# Side-chain replacements in a minibinder against a response regulator

The target is a response regulator from an Anaerolineae bacterium.

Target sequence: MRTYIVTDQPQLQSAIQFLLDHQPHFSVVDSIDQKNFILPQIEAAPPELILLDWDMLGQATIELLEMLSLLEEQPKVLVFSLRPEVERVALQAGANVFICKSDSPEKLVKVLRKLIEPEIQP

Starting binder sequence: SSEEEADKLEEEIEEIIEKLKKKGIKSEKLGQIAFGALMFIVIREENGEADIDLYRKYRDELKKYL

Computed backbone of the complex, before any changes:
């Protein structure tokens, strides 16, 4: 699963990179640390998954999520934040999943595994 | 001070992670432990709080892979 990391926190980028380098089926193919490069890079080379740091963009994340939802090939989006109250807003704007930065690594792995599972038809 | 001790533990954790990268150890459990340790460093930088006992636990868990 081709994955972009979007954060201006170098330690968060490193944490996610290390985790995904040790999980099967994930490949980090880009890391974006500047707001104005996010959409151009996504449009030029669409990823399958975006790991998006809400605490980088704040409320502007809502607009980004809405614009991503309009793409023909929509990436899956996981939103990180220190603020647990962000979950409702992020999901309503189009995020697939939310993880609080203080959540356990085991929870993140479980969520990531669900994202790579094919949808089960009834 | 607890801040000085947290700084030292963070340096130890980062050094261990660099050594493990060079060894090329492939373990999903190691990936989870290293993520937790690095995320705890991220959280401290954002809100300034450190849990010394938790830093020591991550350091000791990481050392098991050396």
């Amino acid at each position: 699963m081709r994955t972009y990391i979007v954060t201006d926190q170098p330690q968060l980028q490193s944490a996610i990179q290390f985790l995904l380098d040790h999980q099967p089926h994930f490949s980090v193919v880009d890391s974006i640390d500047q707001k104005n490069f996010i959409l151009p890079q996504i449009e030029a080379a669409p990823p399958e998954l975006i790991l998006l740091d809400w605490d980088m963009l704040g409320q502007a994340t809502i607009e980004l999520l809405e614009m991503l939802s309009l793409l023909e090939e929509q990436p899956k989006v996981l939103v990180f934040s220190l603020r647990p109250e962000v979950e409702r807003v992020a999901l309503q704007a189009g995020a697939n999943v939310f993880i609080c930065k203080s959540d356990s690594p085991e929870k993140l792995v479980k969520v990531l595994r669900k994202l790579i599972e094919p949808e089960i038809q009834p | 001070s607890s801040e000085e001790e947290a700084d030292k533990l963070e340096e130890e954790i980062e050094e261990i992670i660099e050594k493990l990268k060079k060894k090329g150890i492939k373990s999903e459990k190691l990936g989870q432990i290293a993520f937790g340790a690095l995320m705890f460093i991220v959280i401290r930088e954002e809100n300034g709080e450190a849990d010394i006992d938790l830093y020591r636990k991550y350091r000791d868990e990481l050392k098991k892979y050396l």

All structures and binding effects described here come from computation rather than measurement.

## Candidate 1: S27→A/F35→L

In terms of predicted binding, S27→A/F35→L is a step backward from the starting sequence. Binder S27 only grazes target H22, whereas F35, on the binder's second helix, lies against a nonpolar patch formed by target A15, I16, L19, P105 and L108. The candidate cannot be placed reliably on the target. Leucine may cover the patch less well than a ring, although the two replacements are not separated here.

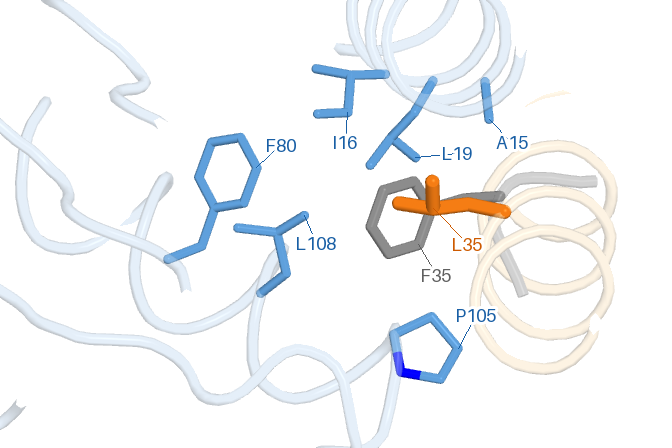
F35→L is shown among target A15, I16, L19, F80, P105 and L108, with the old side chain gray, the new one orange and target residues blue. Only one of the repeated predictions is pictured each time, with dashes for its possible hydrogen bonds; a bond that most other predictions lack is treated as absent in the text.

## Candidate 2: L30→A

What is modeled here is L30→A, and it appears to impair binding. Binder L30 rests against the ring of target F18, and with alanine no dependable binding arrangement emerges. A methyl group is presumably too short to preserve this hydrophobic contact.

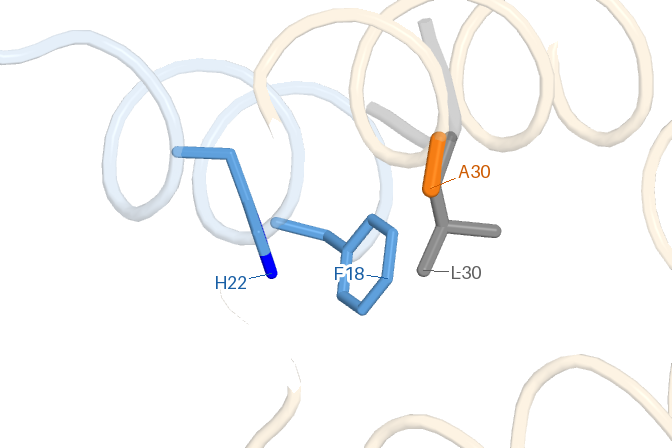
L30→A is shown beside target F18 and H22.

## Candidate 3: Q32→K

When it comes to Q32→K, predicted binding gets better. The binder's glutamine touches target V109, while lysine reaches P105 as well. Its long hydrocarbon stem probably suits these nonpolar neighbors while leaving the charged tip free to meet water. This candidate becomes the parent sequence.

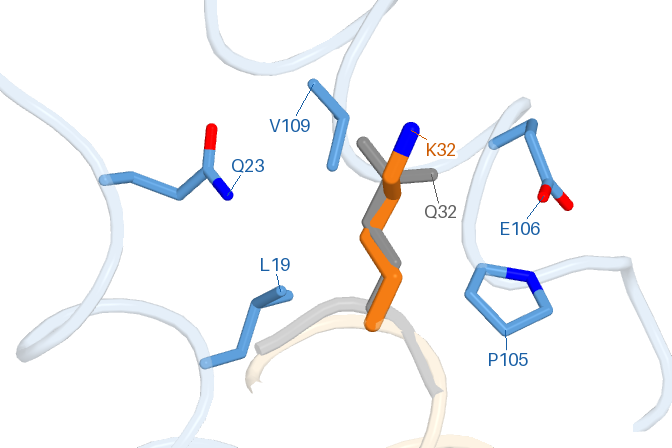
Q32→K is shown with target L19, Q23, P105, E106 and V109.

## Candidate 4: G31→A/F35→Y

The modeled interface after G31→A/F35→Y is plausibly more stable. Binder G31 scarcely reaches the target, but alanine sets a methyl group against target L19 and H22, and it generally favors a helix more than glycine does. Y35 retains target A15, L19, P105 and L108 while giving up I16 and F80.

Hydrogen bonds appear from binder E14, K21 and S27 to target Q11, S14 and H22, respectively. Meanwhile, binder E28 loses its salt bridge to target R113, and K32 leaves V109. Neither replacement can be credited alone, and both enter the parent sequence.

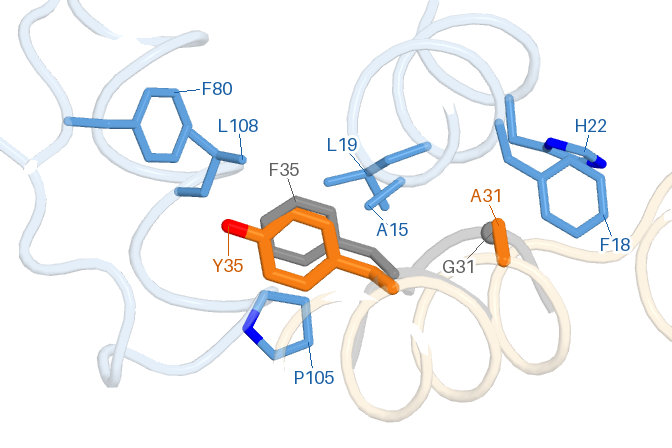
G31→A/F35→Y is shown with target A15, F18, L19, H22, F80, P105 and L108.

## Candidate 5: Y35→H/L38→V

For this binder, Y35→H/L38→V is predicted to hinder binding severely. In the parent sequence, Y35 covers the nonpolar patch, and L38, a helical turn away, meets target Q11, S14 and A15. The candidate has no trustworthy modeled position. Both side chains shrink and histidine is more polar, so poorer packing is a reasonable inference.

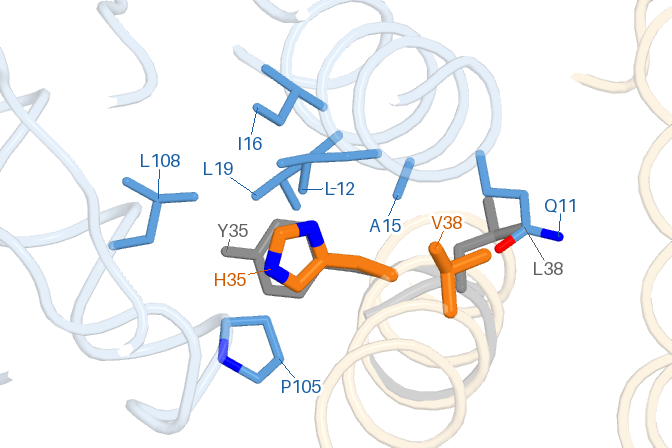
Y35→H/L38→V is shown with target Q11, L12, A15, I16, L19, P105 and L108.

## Candidate 6: L38→V/V42→A

In terms of computed binding, L38→V/V42→A is a long step backward from the parent sequence. Binder V38 keeps target Q11 and A15 but loses S14, and A42 keeps L12 but loses Q11 and K101. Although Y35 gains target I16, binder I17 leaves target F18, I41 leaves Q11, and E46 loses its salt bridge to K101. Shortening these neighboring side chains seems to loosen the fit along the helix.

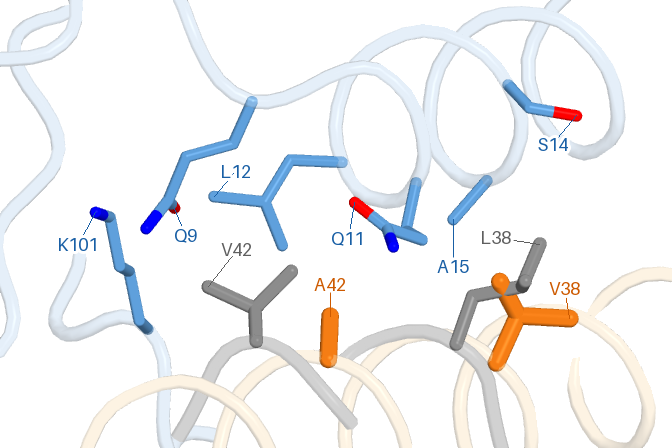
L38→V/V42→A is shown with target Q9, Q11, L12, S14, A15 and K101.

## Candidate 7: K32→S/Y35→W

The change modeled in this case is K32→S/Y35→W, and it appears to impair binding greatly. In the parent sequence, binder K32 lies along target P105 and E106, and Y35 shares P105 with it. The candidate's placement is uncertain. Serine may lack the reach of lysine, tryptophan may crowd the patch, or both.

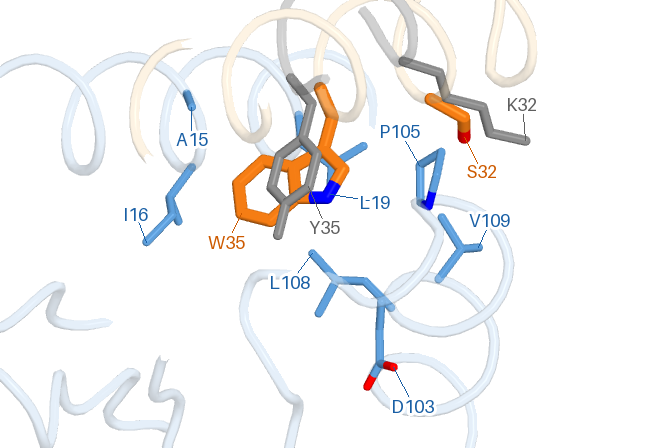
K32→S/Y35→W is shown with target A15, I16, L19, D103, P105, L108 and V109.

## Candidate 8: Y35→F/L38→R

With Y35→F/L38→R, predicted binding gets much worse, and no convincing complex is obtained. Phenylalanine already occupies the nonpolar patch in the starting binder, so suspicion falls mainly on arginine, which brings a bulky charged group to the site where leucine meets target A15. The replacements are not tested apart, however.

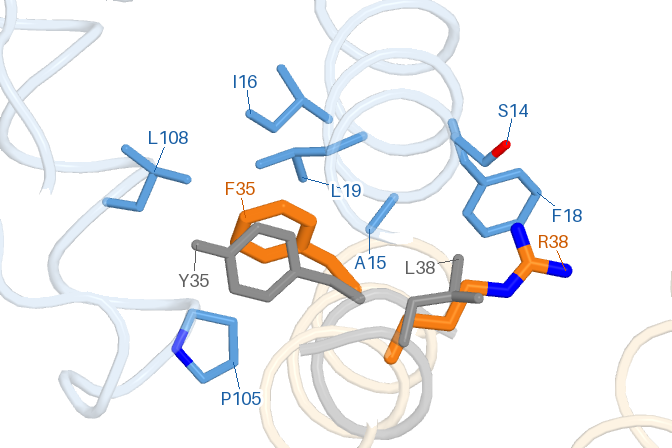
Y35→F/L38→R is shown with target S14, A15, I16, F18, L19, P105 and L108.

## Candidate 9: Y35→H/V42→M

After Y35→H/V42→M, the modeled interface is plausibly far less stable. Binder H35 forms a hydrogen bond to the backbone of target A15 and keeps L19 and P105, but loses L108. M42 retains target K101 and trades Q11 and L12 for Q9.

Binder A31 and L38 gain target F18 as L30 leaves it, and E45 gains a hydrogen bond to target Q11. The binder's K21 hydrogen bond to S14 and E46 salt bridge to K101 disappear. The new polar contacts apparently do not repay the losses, which include two target leucines.

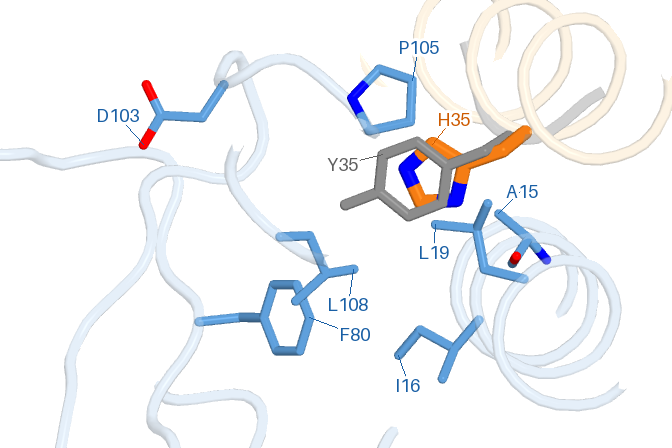
Y35→H is shown with target A15, I16, L19, F80, D103, P105 and L108.

## Candidate 10: Y35→L

For this binder, Y35→L is expected to hinder binding strongly. The tyrosine's seat against target A15, L19, P105 and L108 gives way to an unresolved arrangement. Because this replacement stands alone, it suggests that hydrophobicity is not enough at binder position 35: the patch seems to favor a broad, flat ring.

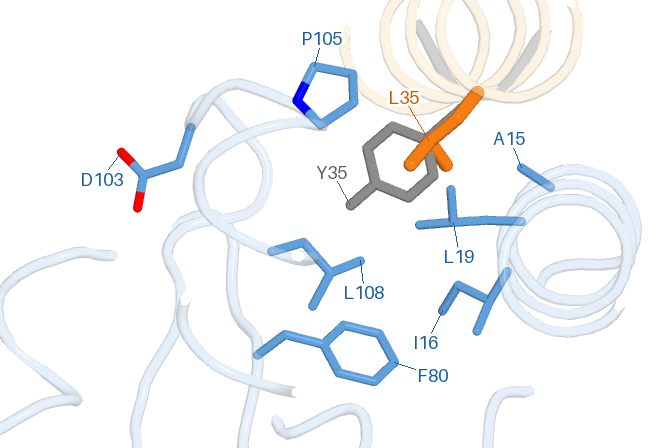
Y35→L is shown with target A15, I16, L19, F80, D103, P105 and L108.

## Candidate 11: E45→K/A50→V

In terms of predicted binding, E45→K/A50→V is a large improvement over the parent sequence. Binder E45 only brushes target Q9 and Q11, whereas lysine settles against Q9. Position 50, in a binder loop, makes no lasting target contact with either side chain.

Farther away, binder I25 gains target F18, and E28 meets H22 and recovers its salt bridge to R113. Binder I17 leaves F18, and the hydrogen bonds from E14 and K21 are lost. Reversing a charge near the target's acidic D53 and D55 may help, but the contacts do not fully explain so large a gain. Both replacements join the parent sequence.

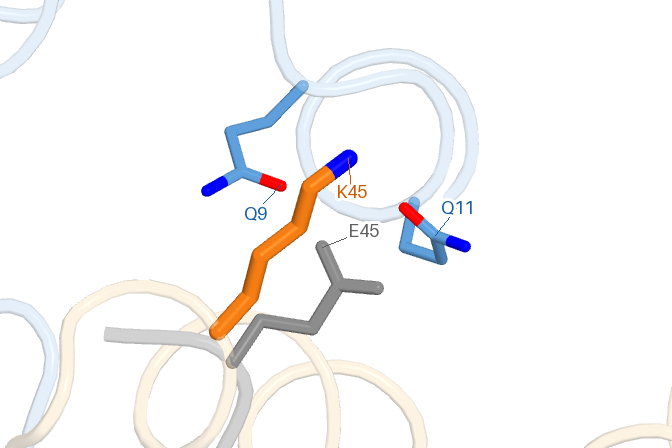
E45→K is shown beside target Q9 and Q11.

## Candidate 12: S27→Y/K45→H

What is modeled next is S27→Y/K45→H, and it appears to impair binding. Binder Y27, like serine, hardly touches target H22, while H45 has only a glancing contact with Q9 and Q11. Binder E14, I17 and I25 gain contacts with target Q11, F18 and H22, but the E28 salt bridge to R113 breaks. Lysine's reach or charge may be missed, though the tyrosine could also contribute.

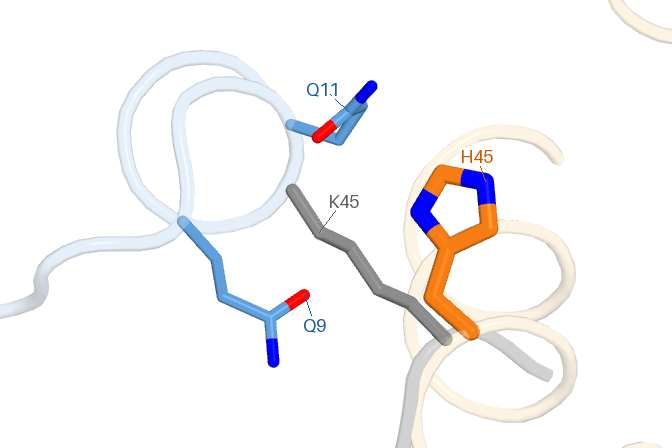
K45→H is shown beside target Q9 and Q11.

## Candidate 13: E28→Q

As for E28→Q, computed binding gets worse. Binder E28 touches target H22, accepts a hydrogen bond from Q23 and forms a salt bridge with R113. Glutamine, similar in size but neutral, keeps only H22, which suggests that the charge matters. Binder I43 and K45 also lose target K101 and Q9. The gains elsewhere, including a salt bridge from binder K32 to target E106, do not appear to compensate.

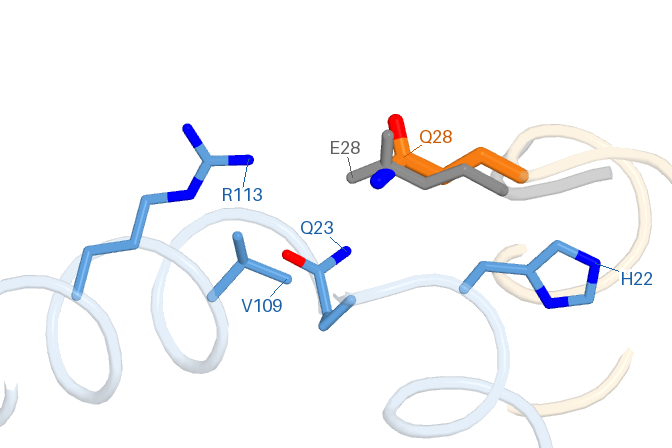
E28→Q is shown with target H22, Q23, V109 and R113.

## Candidate 14: Y58→W

The predicted interface after Y58→W is plausibly less stable. Y58, on the binder's third helix, just skims target P105, and tryptophan makes no persistent contact. Binder K45 and E46 lose their hold on target Q9, while K32 pairs with target E106 and E14 bonds to Q11. The effect may be indirect, since the local contacts explain little.

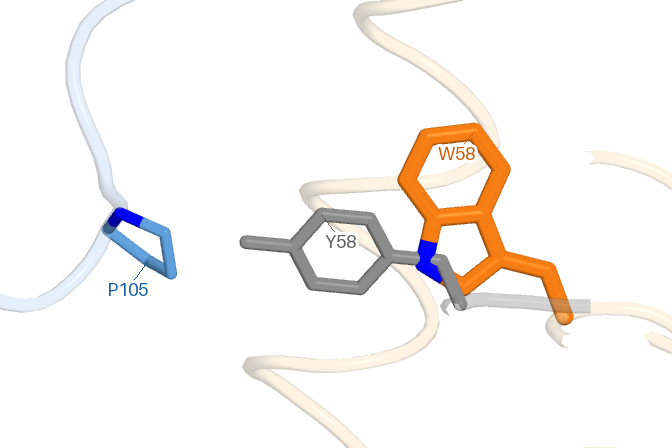
Y58→W is shown near target P105.

## Candidate 15: A34→L/Y58→R

For this binder, A34→L/Y58→R hinders predicted binding. Binder L34 remains as marginal to target F18 as alanine, and R58 gives up the faint contact with P105. The salt bridge from binder E28 to target R113 and the hydrogen bond from E46 to Q9 are lost, for reasons the replaced sites do not reveal.

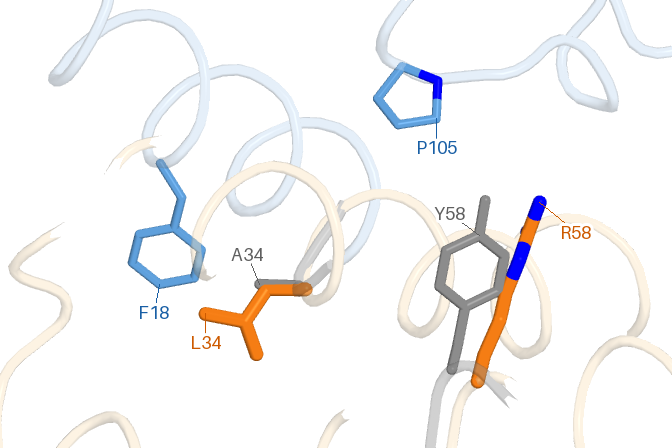
A34→L/Y58→R is shown with target F18 and P105.

## Candidate 16: I25→V/K26→R

In terms of predicted binding, I25→V/K26→R is neither a clear gain nor a clear loss. In this binder loop, V25 preserves both the contact with target F18 and the hydrogen bond to H22, which uses the backbone and so plausibly tolerates a smaller side chain. R26, like lysine, scarcely meets H22. The parent sequence is retained.

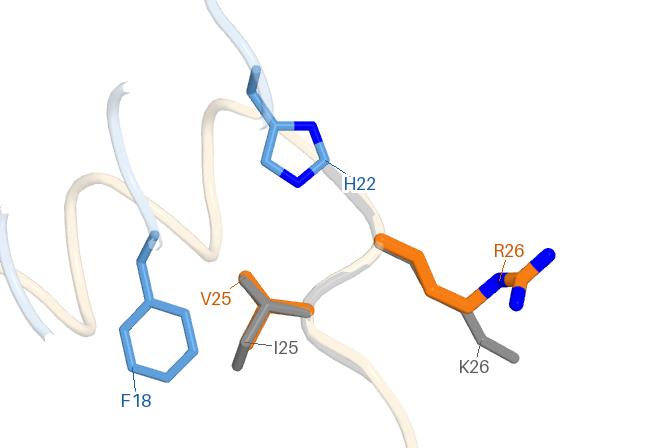
I25→V/K26→R is shown beside target F18 and H22.

## What the target favors

The best design overall is candidate 11, carrying G31→A/Q32→K/F35→Y/E45→K/A50→V. Its interface is modeled with confidence, and it is predicted to bind far better than the starting binder.

Final binder sequence: SSEEEADKLEEEIEEIIEKLKKKGIKSEKLAKIAYGALMFIVIRKENGEVDIDLYRKYRDELKKYL

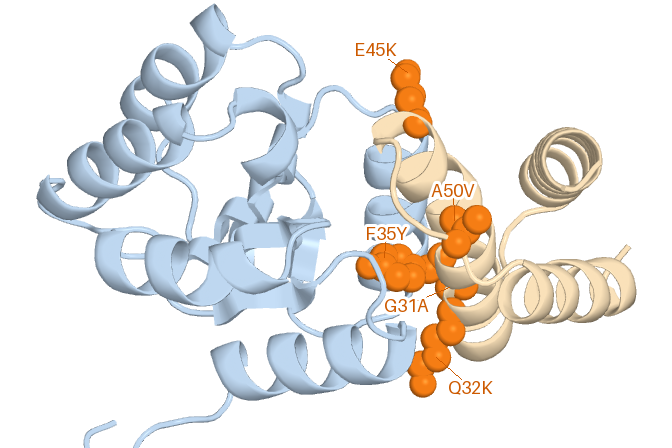
The final complex shows the target in pale blue and the binder in pale orange, with side chains that differ from the start as orange spheres.

The predictions favor an interface carried by the binder's second helix. At its center, position 35 suits tyrosine, or the original phenylalanine, against target A15, P105 and L108. Binder L38 and V42 extend the packing toward target Q11 and L12, with M39 and I43, never varied, reaching K101. Near target F18 and H22, the models favor leucine at binder position 30, alanine at 31, and isoleucine or valine at 25.

Toward the edges, they favor glutamate at binder position 28 for target Q23 and R113, lysine at 32 along P105, and lysine at 45 against Q9. Binder E46 pairs with target K101 despite lying near D53 and D55.

The clearest things to avoid are leucine at binder position 35, alanine at 30, glutamine at 28 and tryptophan at 58, each unfavorable alone in the predictions. Histidine or tryptophan at 35, valine or arginine at 38, and alanine or methionine at 42 also fare poorly, although that evidence comes only from paired replacements.